The target was UPF0235 protein CL472_11955 from an Acidobacteriota bacterium, possibly a single domain of it.

Target sequence: MRVNVDPRDLEILDGPKGAALSVRVVPRAGRSKLSGIRQGALLVHLAAAPVKGAANQVLTLLLSTVLDVPRTRVRVISGEHARQKRLMIEGLSAAEVARRLVAAL

Starting nanobody, numbered sequentially along the chain: QVQLQESGGGLVQAGGSLRLSCAASGGTRGILAMAWFRQAPGKAREFAAGIDLVRDRTDYEDSVKGRFTISRDNAKNTMYLQMNSLKPEDTAVYYCAAQTTWDENSYTNPDSYAYWGKGTQVTVSS

Here is the predicted structure of the unmutated complex.
């Protein structure tokens, strides 16, 4: 079932090099996917049980794929060990990040 | 929703080549894997070749390795299957499929794919 998503519901902040995106991770999912927006954050289900660093690597790969940017332009900037994370997306405005993410939901 | 349209099927003599195309439209940004499945008469639908867009990896059924090449043109949202050295046993309906979920270890199972094309017939004459 398709989720009706408003890009203005995402809390994304413009910065000098790109945009900062809030993400909430749901671990131990059956399969990984982008699942909608929850309280301003992008909701992401991740299949793998966390091994230190592995969940963040999968998260950044999924986001770089969906956003169509190089992997090196997607970095976790806070919440490395937490379910609530902030990611930097270099080279895109907050508006463009929101548009691309909503198009994938 | 993702919509998939195959083209390029047809009749070819053994040893010949065909290139299948699968054009994706709609919500294509959420696609995380794509694959070709094939179904020969009287047989189950089987994985032929696939691409994991997250890891940028390809995989092939053993019987097509070295003969089939899967690729994707991101600008056109189109997946291709180059089929060389075709054999009569390659005769089947070929289906393009896409999924918006991801599992690093399993994308060859047709049940994982939510979106399917209508199929294109490939017939290889001896």
């Amino acid at each position: 079932m398709r989720v009706n998503v408003d890009p203005r519901d995402l809390e994304i902040l413009d910065g000098p090099k790109g945009a900062a995106l809030s993400v909430r991770v749901v671990p131990r999912a059956g399969r990984s996917k982008l699942s909608g927006i929850r309280q301003g954050a992008l909701l992401v289900h991740l299949a793998a049980a966390p091994v230190k660093g592995a969940a963040n690597q999968v998260l950044t790969l999924l986001l770089s794929t969906v956003l169509d940017v190089p992997r090196t332009r997607v970095r976790v900037i806070s919440g490395e060990h937490a379910r609530q994370k902030r990611l930097m997306i270099e080279g895109l405005s907050a508006a463009e990040v929101a548009r691309r993410l909503v198009a994938a939901l | 929703q993702v919509q998939l349209q195959e083209s390029g099927g047809g009749l070819v003599q053994a040893g010949g080549s065909l290139r299948l195309s699968c054009a994706a439209s709609g919500g294509t940004r959420g696609i995380l894997a794509m694959a070709w499945f094939r179904q020969a008469p009287g047989k189950a639908r089987e994985f032929a070749a696939g691409i994991d867009l997250v890891r940028d990896r390809t995989d092939y059924e053993d019987s097509v390795k070295g003969r089939f090449t899967i690729s994707r043109d991101n600008a056109k949202n189109t997946m291709y299957l180059q089929m060389n050295s075709l054999k009569p046993e390659d005769t089947a309906v070929y289906y393009c499929a896409a999924q918006t979920t991801w599992d690093e270890n399993s994308y060859t199972n047709p049940d994982s794919y939510a979106y399917w094309g209508k199929g294109t017939q490939v017939t290889v004459s001896s």

All structures and outcomes described here were computed, and none was measured experimentally.

Trial 1, G27K/L32V/T100V/T101N, was predicted to destabilize the complex greatly. In the starting design, the binder's Leu32 in CDR1 lay against target Leu62, and its Thr101 in CDR3 hydrogen-bonded to target Arg31. Binder Gly27 and Thr100 only grazed the target. The shorter valine at 32 may have left a gap, but the variant could not be placed reliably, and the start remained the running best.

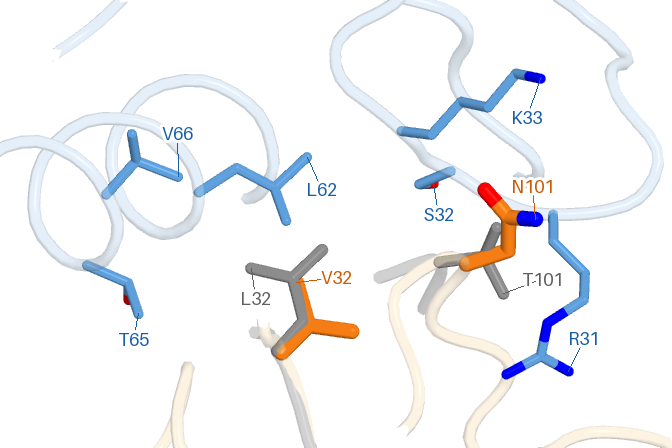
T101N and L32V on the earlier pose near target Arg31, Lys33 and Leu62, with old side chains gray, new ones orange and target residues blue. These views use one predicted model apiece and draw its polar contacts as dashes; the text follows the consensus of the predictions, so the two can differ.

In trial 2, R29T/V54G/D103R gave much weaker predicted binding. Binder Arg29 had hydrogen-bonded to the backbone of target Val66, binder Val54 had covered target Leu61 and Leu62, and binder Asp103 had formed a salt bridge with target Arg31. No dependable pose emerged. Lost reach, lost nonpolar surface and a reversed charge were all plausible causes.

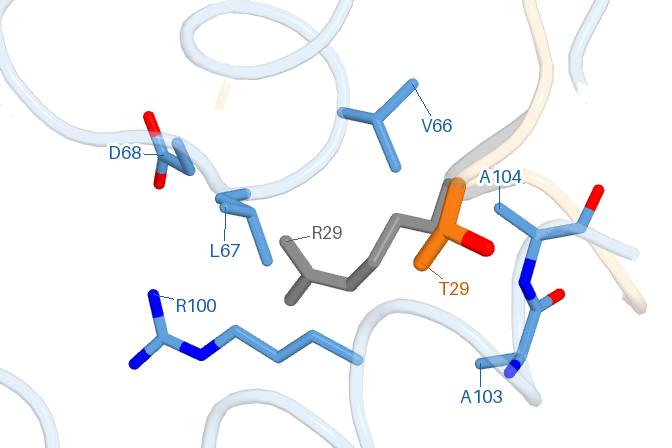
R29T on the earlier pose, beside target Val66, Arg100, Ala103 and Ala104.

Trial 3 introduced G30Y/L32K/L53F/V54F, and predicted binding fell sharply. Binder Leu32 and Val54 had shared target Leu62, while binder Gly30 and Leu53 sat at the margins. Lysine brought charge to a nonpolar contact and the aromatic rings added bulk, either of which might explain why the binding mode became uncertain.

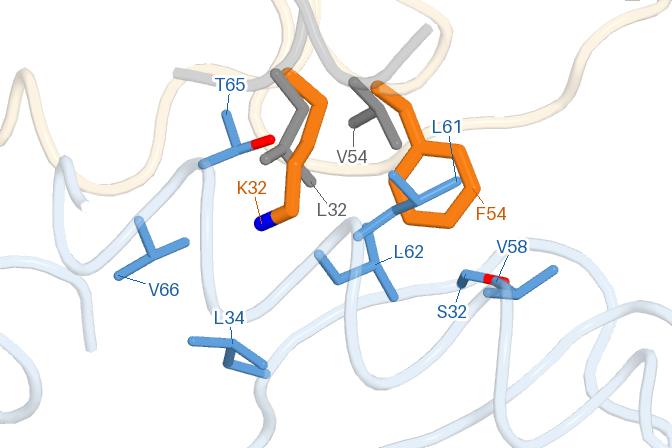
V54F and L32K on the earlier pose, near target Leu61 and Leu62.

With V54L/R55N/D103E/S112A in trial 4, the complex was predicted to be far less stable. Binder Val54 and Arg55 in CDR2 had rested on target Leu61, and binder Ser112 had brushed target Arg31. Leucine and glutamate preserved the chemistry of their predecessors but lengthened them, while asparagine shortened position 55. Fit may therefore have mattered, although no reliable pose was available to show it.

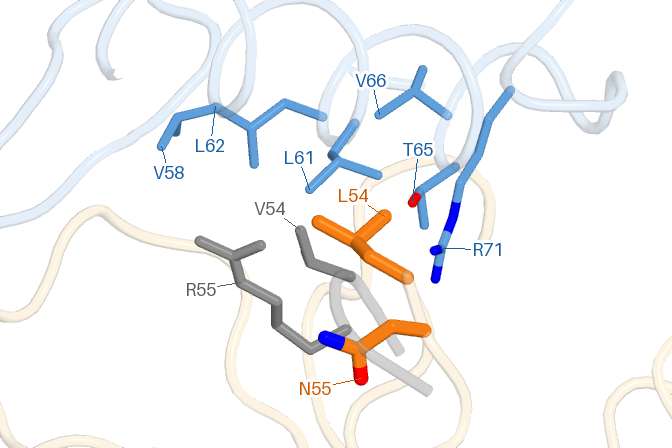
V54L and R55N on the earlier pose, near target Leu61 and Leu62.

Trial 5 made the single substitution T101D, which was predicted to destabilize the complex severely. Binder Thr101 had hydrogen-bonded to target Arg31 and lain against both it and target Lys33. An acid would seem suited to these basic neighbors, yet the variant had no well-defined pose. The contacts did not explain the result.

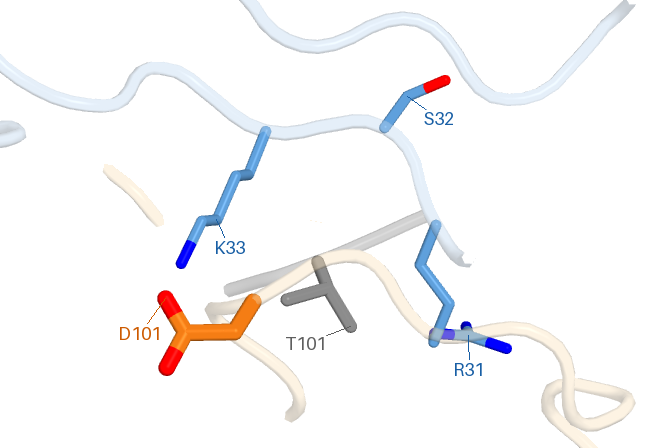
T101D on the earlier pose, beside target Arg31, Ser32 and Lys33.

Predicted binding was much weaker for V54F/R55F/Q99W/T101K in trial 6. Binder Gln99 and Thr101 had both hydrogen-bonded to target Arg31, and now a bulky ring and a positive charge took their places. The phenylalanines may also have crowded target Leu61. With the pose unresolved, these effects could not be separated.

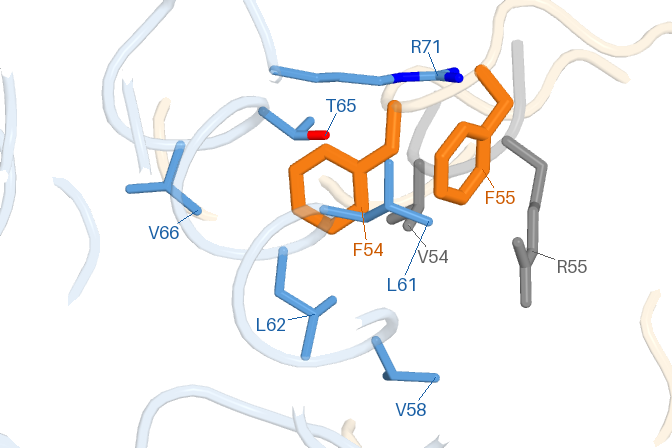
V54F and R55F on the earlier pose, near target Leu61 and Leu62.

Trial 7, R29K/Q99S/T100I/S106T, also weakened predicted binding greatly and left the pose in doubt. Binder Arg29 had stretched across target Val66, Arg100, Ala103 and Ala104, while binder Gln99 and the backbone of Ser106 had bonded to target Arg31. Lysine kept the charge without arginine's flat guanidinium group, and serine at 99 may have been too short to reach.

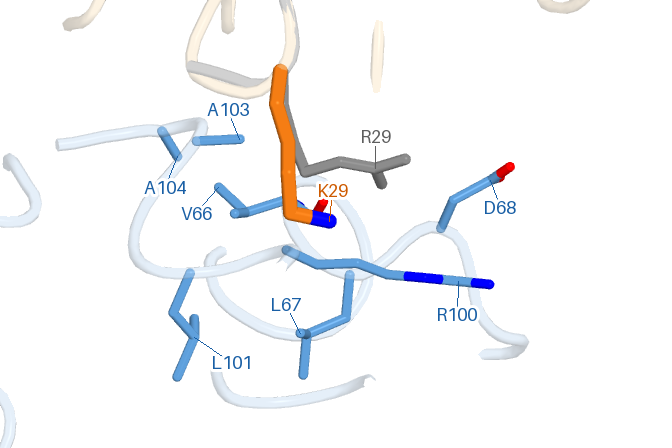
R29K on the earlier pose, near target Val66, Arg100 and Ala104.

In trial 8, T100R/T101D/N109K was predicted to stabilize the complex and became the running best. Binder Thr100 had only skimmed target Lys33, whereas the new Arg100 reached target Ala104 and hydrogen-bonded to its backbone, despite the nearby positive charge of target Arg2. Binder Asp101 formed a salt bridge with target Arg31 in place of threonine's hydrogen bond, and binder Gln99 lost its bond to that residue. Since T101D alone had been unfavorable, it evidently depended on an accompanying substitution. Arg100 was the likelier partner, because binder position 109 made no lasting contact before or after.

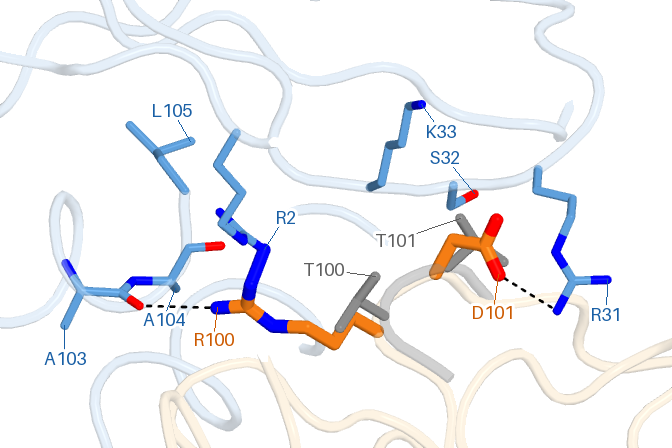
T101D and T100R with target Arg2, Arg31, Lys33 and Ala104.

Trial 9 applied R29Y/D101Q/D103M to this design, and predicted binding dropped steeply. Binder Asp101 and Asp103 had both formed salt bridges with target Arg31, which neutral replacements could not do. Tyrosine also displaced the arginine bonded to the backbone of target Val66. Either loss could have accounted for the lack of a credible pose.

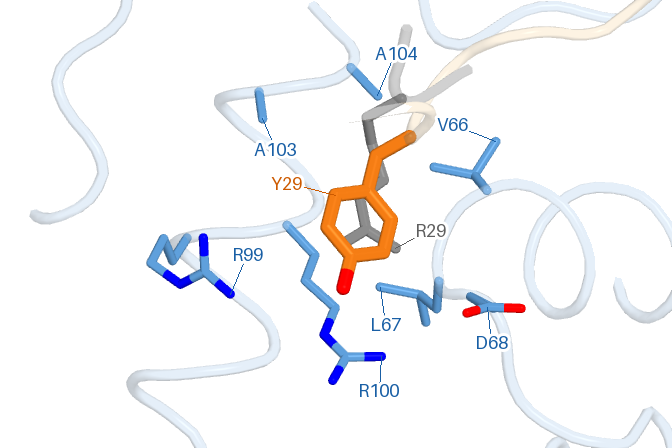
R29Y near target Val66, Arg100, Ala103 and Ala104.

L53W/R57K/R100V/W102Y, in trial 10, was predicted to destabilize the complex markedly. Binder Trp102 had covered target Val58 and Leu62 while pairing its backbone with target Ser32. Tyrosine offered less nonpolar surface, and valine could not reproduce binder Arg100's side-chain bond to target Ala104. Binder positions 53 and 57 had contributed little contact. The new arrangement could not be determined.

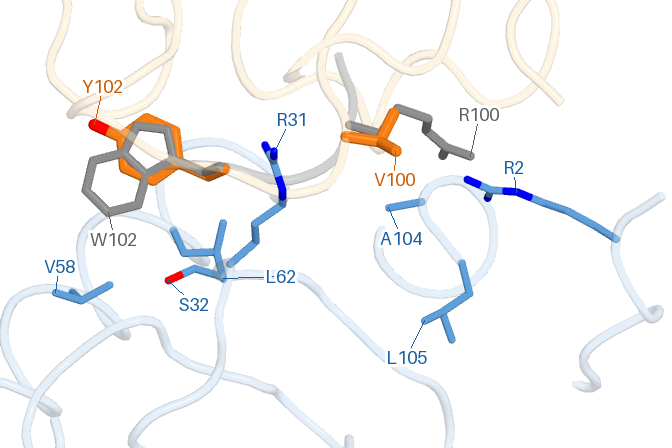
W102Y and R100V with target Ser32, Val58, Leu62 and Ala104.

Trial 11 tested L53S/V54Y/W102D, with far weaker predicted binding. Binder Val54 and Trp102 had both met the nonpolar helix surface around target Leu62. Aspartate there would be costly to bury and tyrosine possibly too large, consistent with the absence of a settled pose.

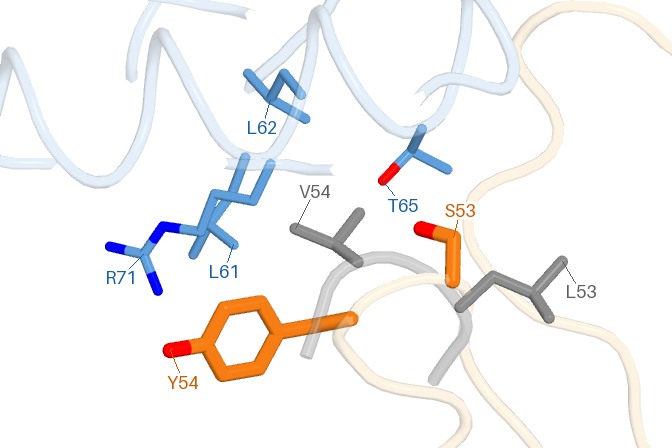
V54Y and L53S on the earlier pose, near target Leu61, Leu62 and Thr65.

For R29A/I31D/D103L in trial 12, the prediction was a much less stable complex. Alanine removed the binder side chain that bonded to target Val66, and leucine removed a charged partner of target Arg31. Binder Ile31 had made no persistent contact, though it may have supported CDR1. The variant's placement was unreliable.

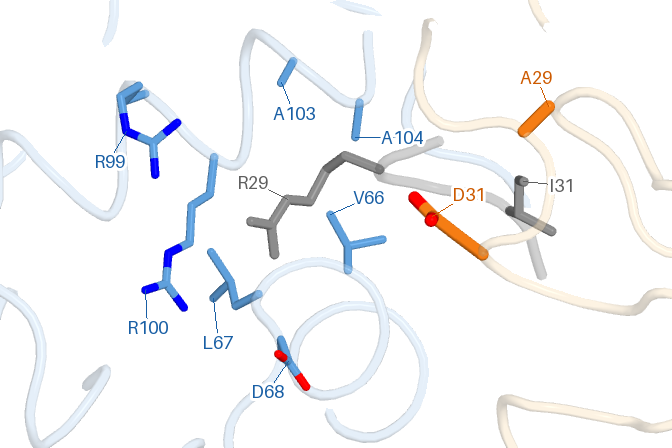
R29A and I31D on the earlier pose, near target Val66, Arg100 and Ala104.

Trial 13 changed only G30D and was predicted to weaken binding drastically. Binder Gly30 had made just a glancing contact with target Ala104, yet no convincing pose survived its replacement. Together with the tyrosine variant of trial 3, this suggested that the loop needed glycine's small size or backbone freedom.

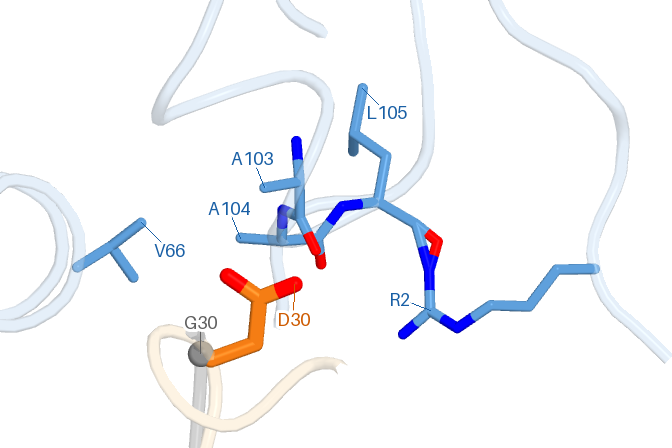
G30D on the earlier pose, near target Val66, Ala103 and Ala104.

In trial 14, Q99R gave stronger predicted binding and was carried into the running best. Binder Gln99 had by then been only lightly touching target Arg31, and the new arginine placed a like charge close to it, so the direct contacts did not explain the gain. An indirect effect was possible, since this design also showed hydrogen bonds from the binder's CDR2 backbone to target Arg71 and from binder Ser112 to target Arg31.

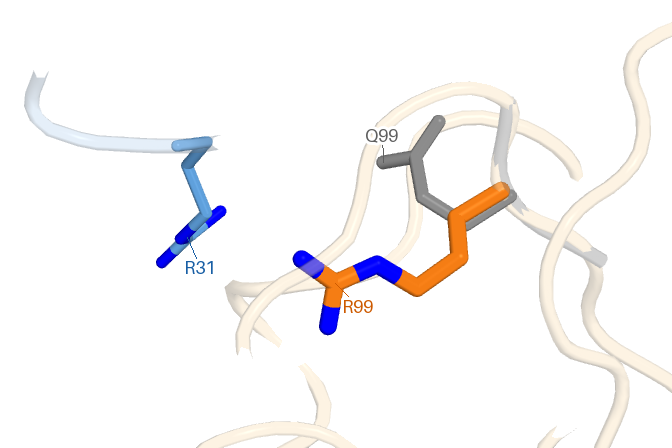
Q99R beside target Arg31.

Trial 15, L53V/R100Q/S106A/S112F, was predicted to destabilize the complex substantially. Binder Gln100 only grazed target Lys33 and Ala104, losing arginine's bond to the Ala104 backbone. Binder Phe112 lay against target Arg31 where serine had hydrogen-bonded, and the backbone bonds from binder positions 53 and 54 to target Arg71 disappeared. Binder position 106 stayed out of steady contact. A contact gained between binder Trp102 and target Leu62 apparently did not offset the lost hydrogen bonds.

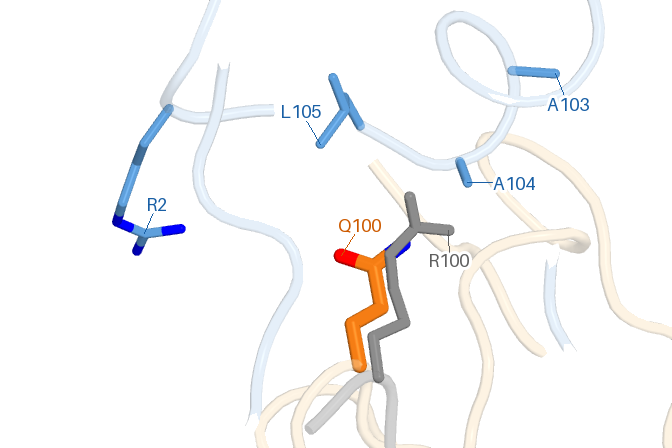
R100Q near target Arg2, Ala104 and Leu105.

Predicted binding was far weaker with V54R alone in trial 16, and the pose became indeterminate. Binder Val54 had nestled against target Leu61 and Leu62, with its backbone bonded to target Arg71. Arginine put a long, charged side chain on that nonpolar patch. Every earlier variant at this position had also fared poorly, which suggested a preference for valine's compact shape, although only this trial isolated the site.

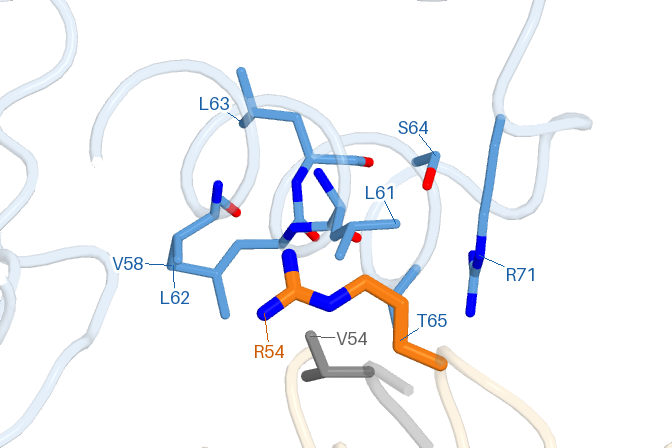
V54R on the earlier pose, near target Leu61, Leu62 and Arg71.

Trial 17 combined I31F/R100I/S112N and was predicted to destabilize the complex heavily. Binder Ile31 had been at the edge of target Thr65, and binder Ser112 had bonded to target Arg31. Isoleucine, like valine and glutamine before it, lacked the reach that let binder Arg100 bond to target Ala104. That was a plausible cause, but no trustworthy pose supported it.

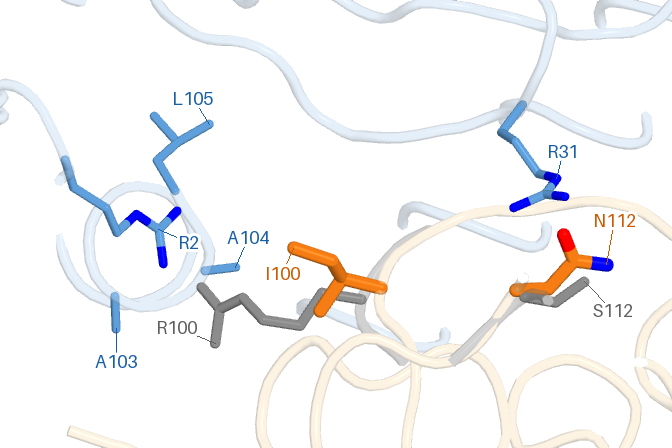
R100I and S112N on the earlier pose, near target Arg31 and Ala104.

In trial 18, G27R/L53K/R57K/T58I strengthened predicted binding and became the running best. Binder Gly27 had held no steady contact, but Arg27 hydrogen-bonded to the backbones of target Val102, Ala103 and Leu105 and lay against target Arg2 despite their like charges. Binder Lys53 settled against target Thr65 with a backbone hydrogen bond, replacing the earlier bond to target Arg71. Binder Arg100 gained a bond to the target Leu105 backbone, while binder positions 57 and 58 remained off the interface. Arginine suits the exposed carbonyls at a helix end, though no substitution here was tested alone.

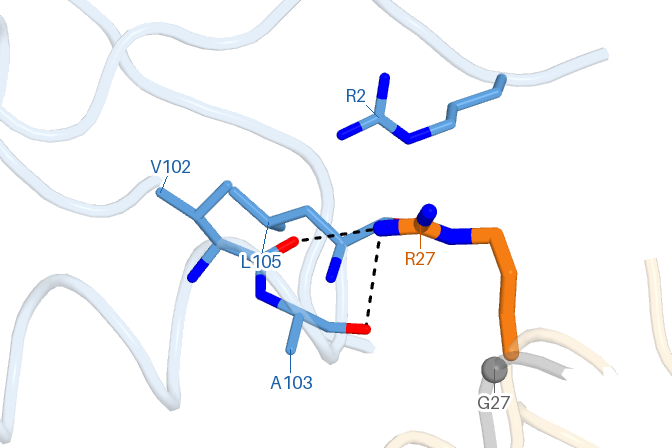
G27R with target Arg2, Val102, Ala103 and Leu105.

The design from trial 18 was the best overall, with a confidently modelled interface and much stronger predicted binding than the start. It carried G27R/L53K/R57K/T58I/Q99R/T100R/T101D/N109K.

Final sequence: QVQLQESGGGLVQAGGSLRLSCAASGRTRGILAMAWFRQAPGKAREFAAGIDKVRDKIDYEDSVKGRFTISRDNAKNTMYLQMNSLKPEDTAVYYCAARRDWDENSYTKPDSYAYWGKGTQVTVSS

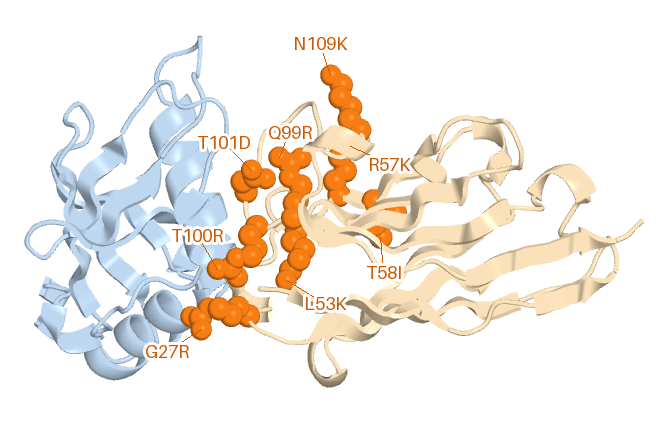
The whole final complex, with the target pale blue, the binder pale orange and side chains that differ from the start as orange spheres.

The predictions favored arginines at binder positions 27, 29 and 100 that reached the target's backbone at Val66 and at its C-terminal end, from Val102 to Leu105. They favored nonpolar cover of target Val58, Leu61 and Leu62 by binder Leu32, Val54 and Trp102, flanked by Lys53 and Arg55, with the Trp102 backbone paired to target Ser32. Target Arg31 was met by binder Asp101, which was favorable only in designs that also carried Arg100 and Lys109. Nearby like charges were tolerated, and binder Arg99 was favored for reasons that remained unclear. The clearest substitutions to avoid were aspartate at binder Gly30 and arginine at Val54. On the weaker evidence of combined substitutions, the predictions also disfavored replacing binder Arg29, Arg100 or Asp103, or changing the size or polarity of Leu32, Val54 or Trp102.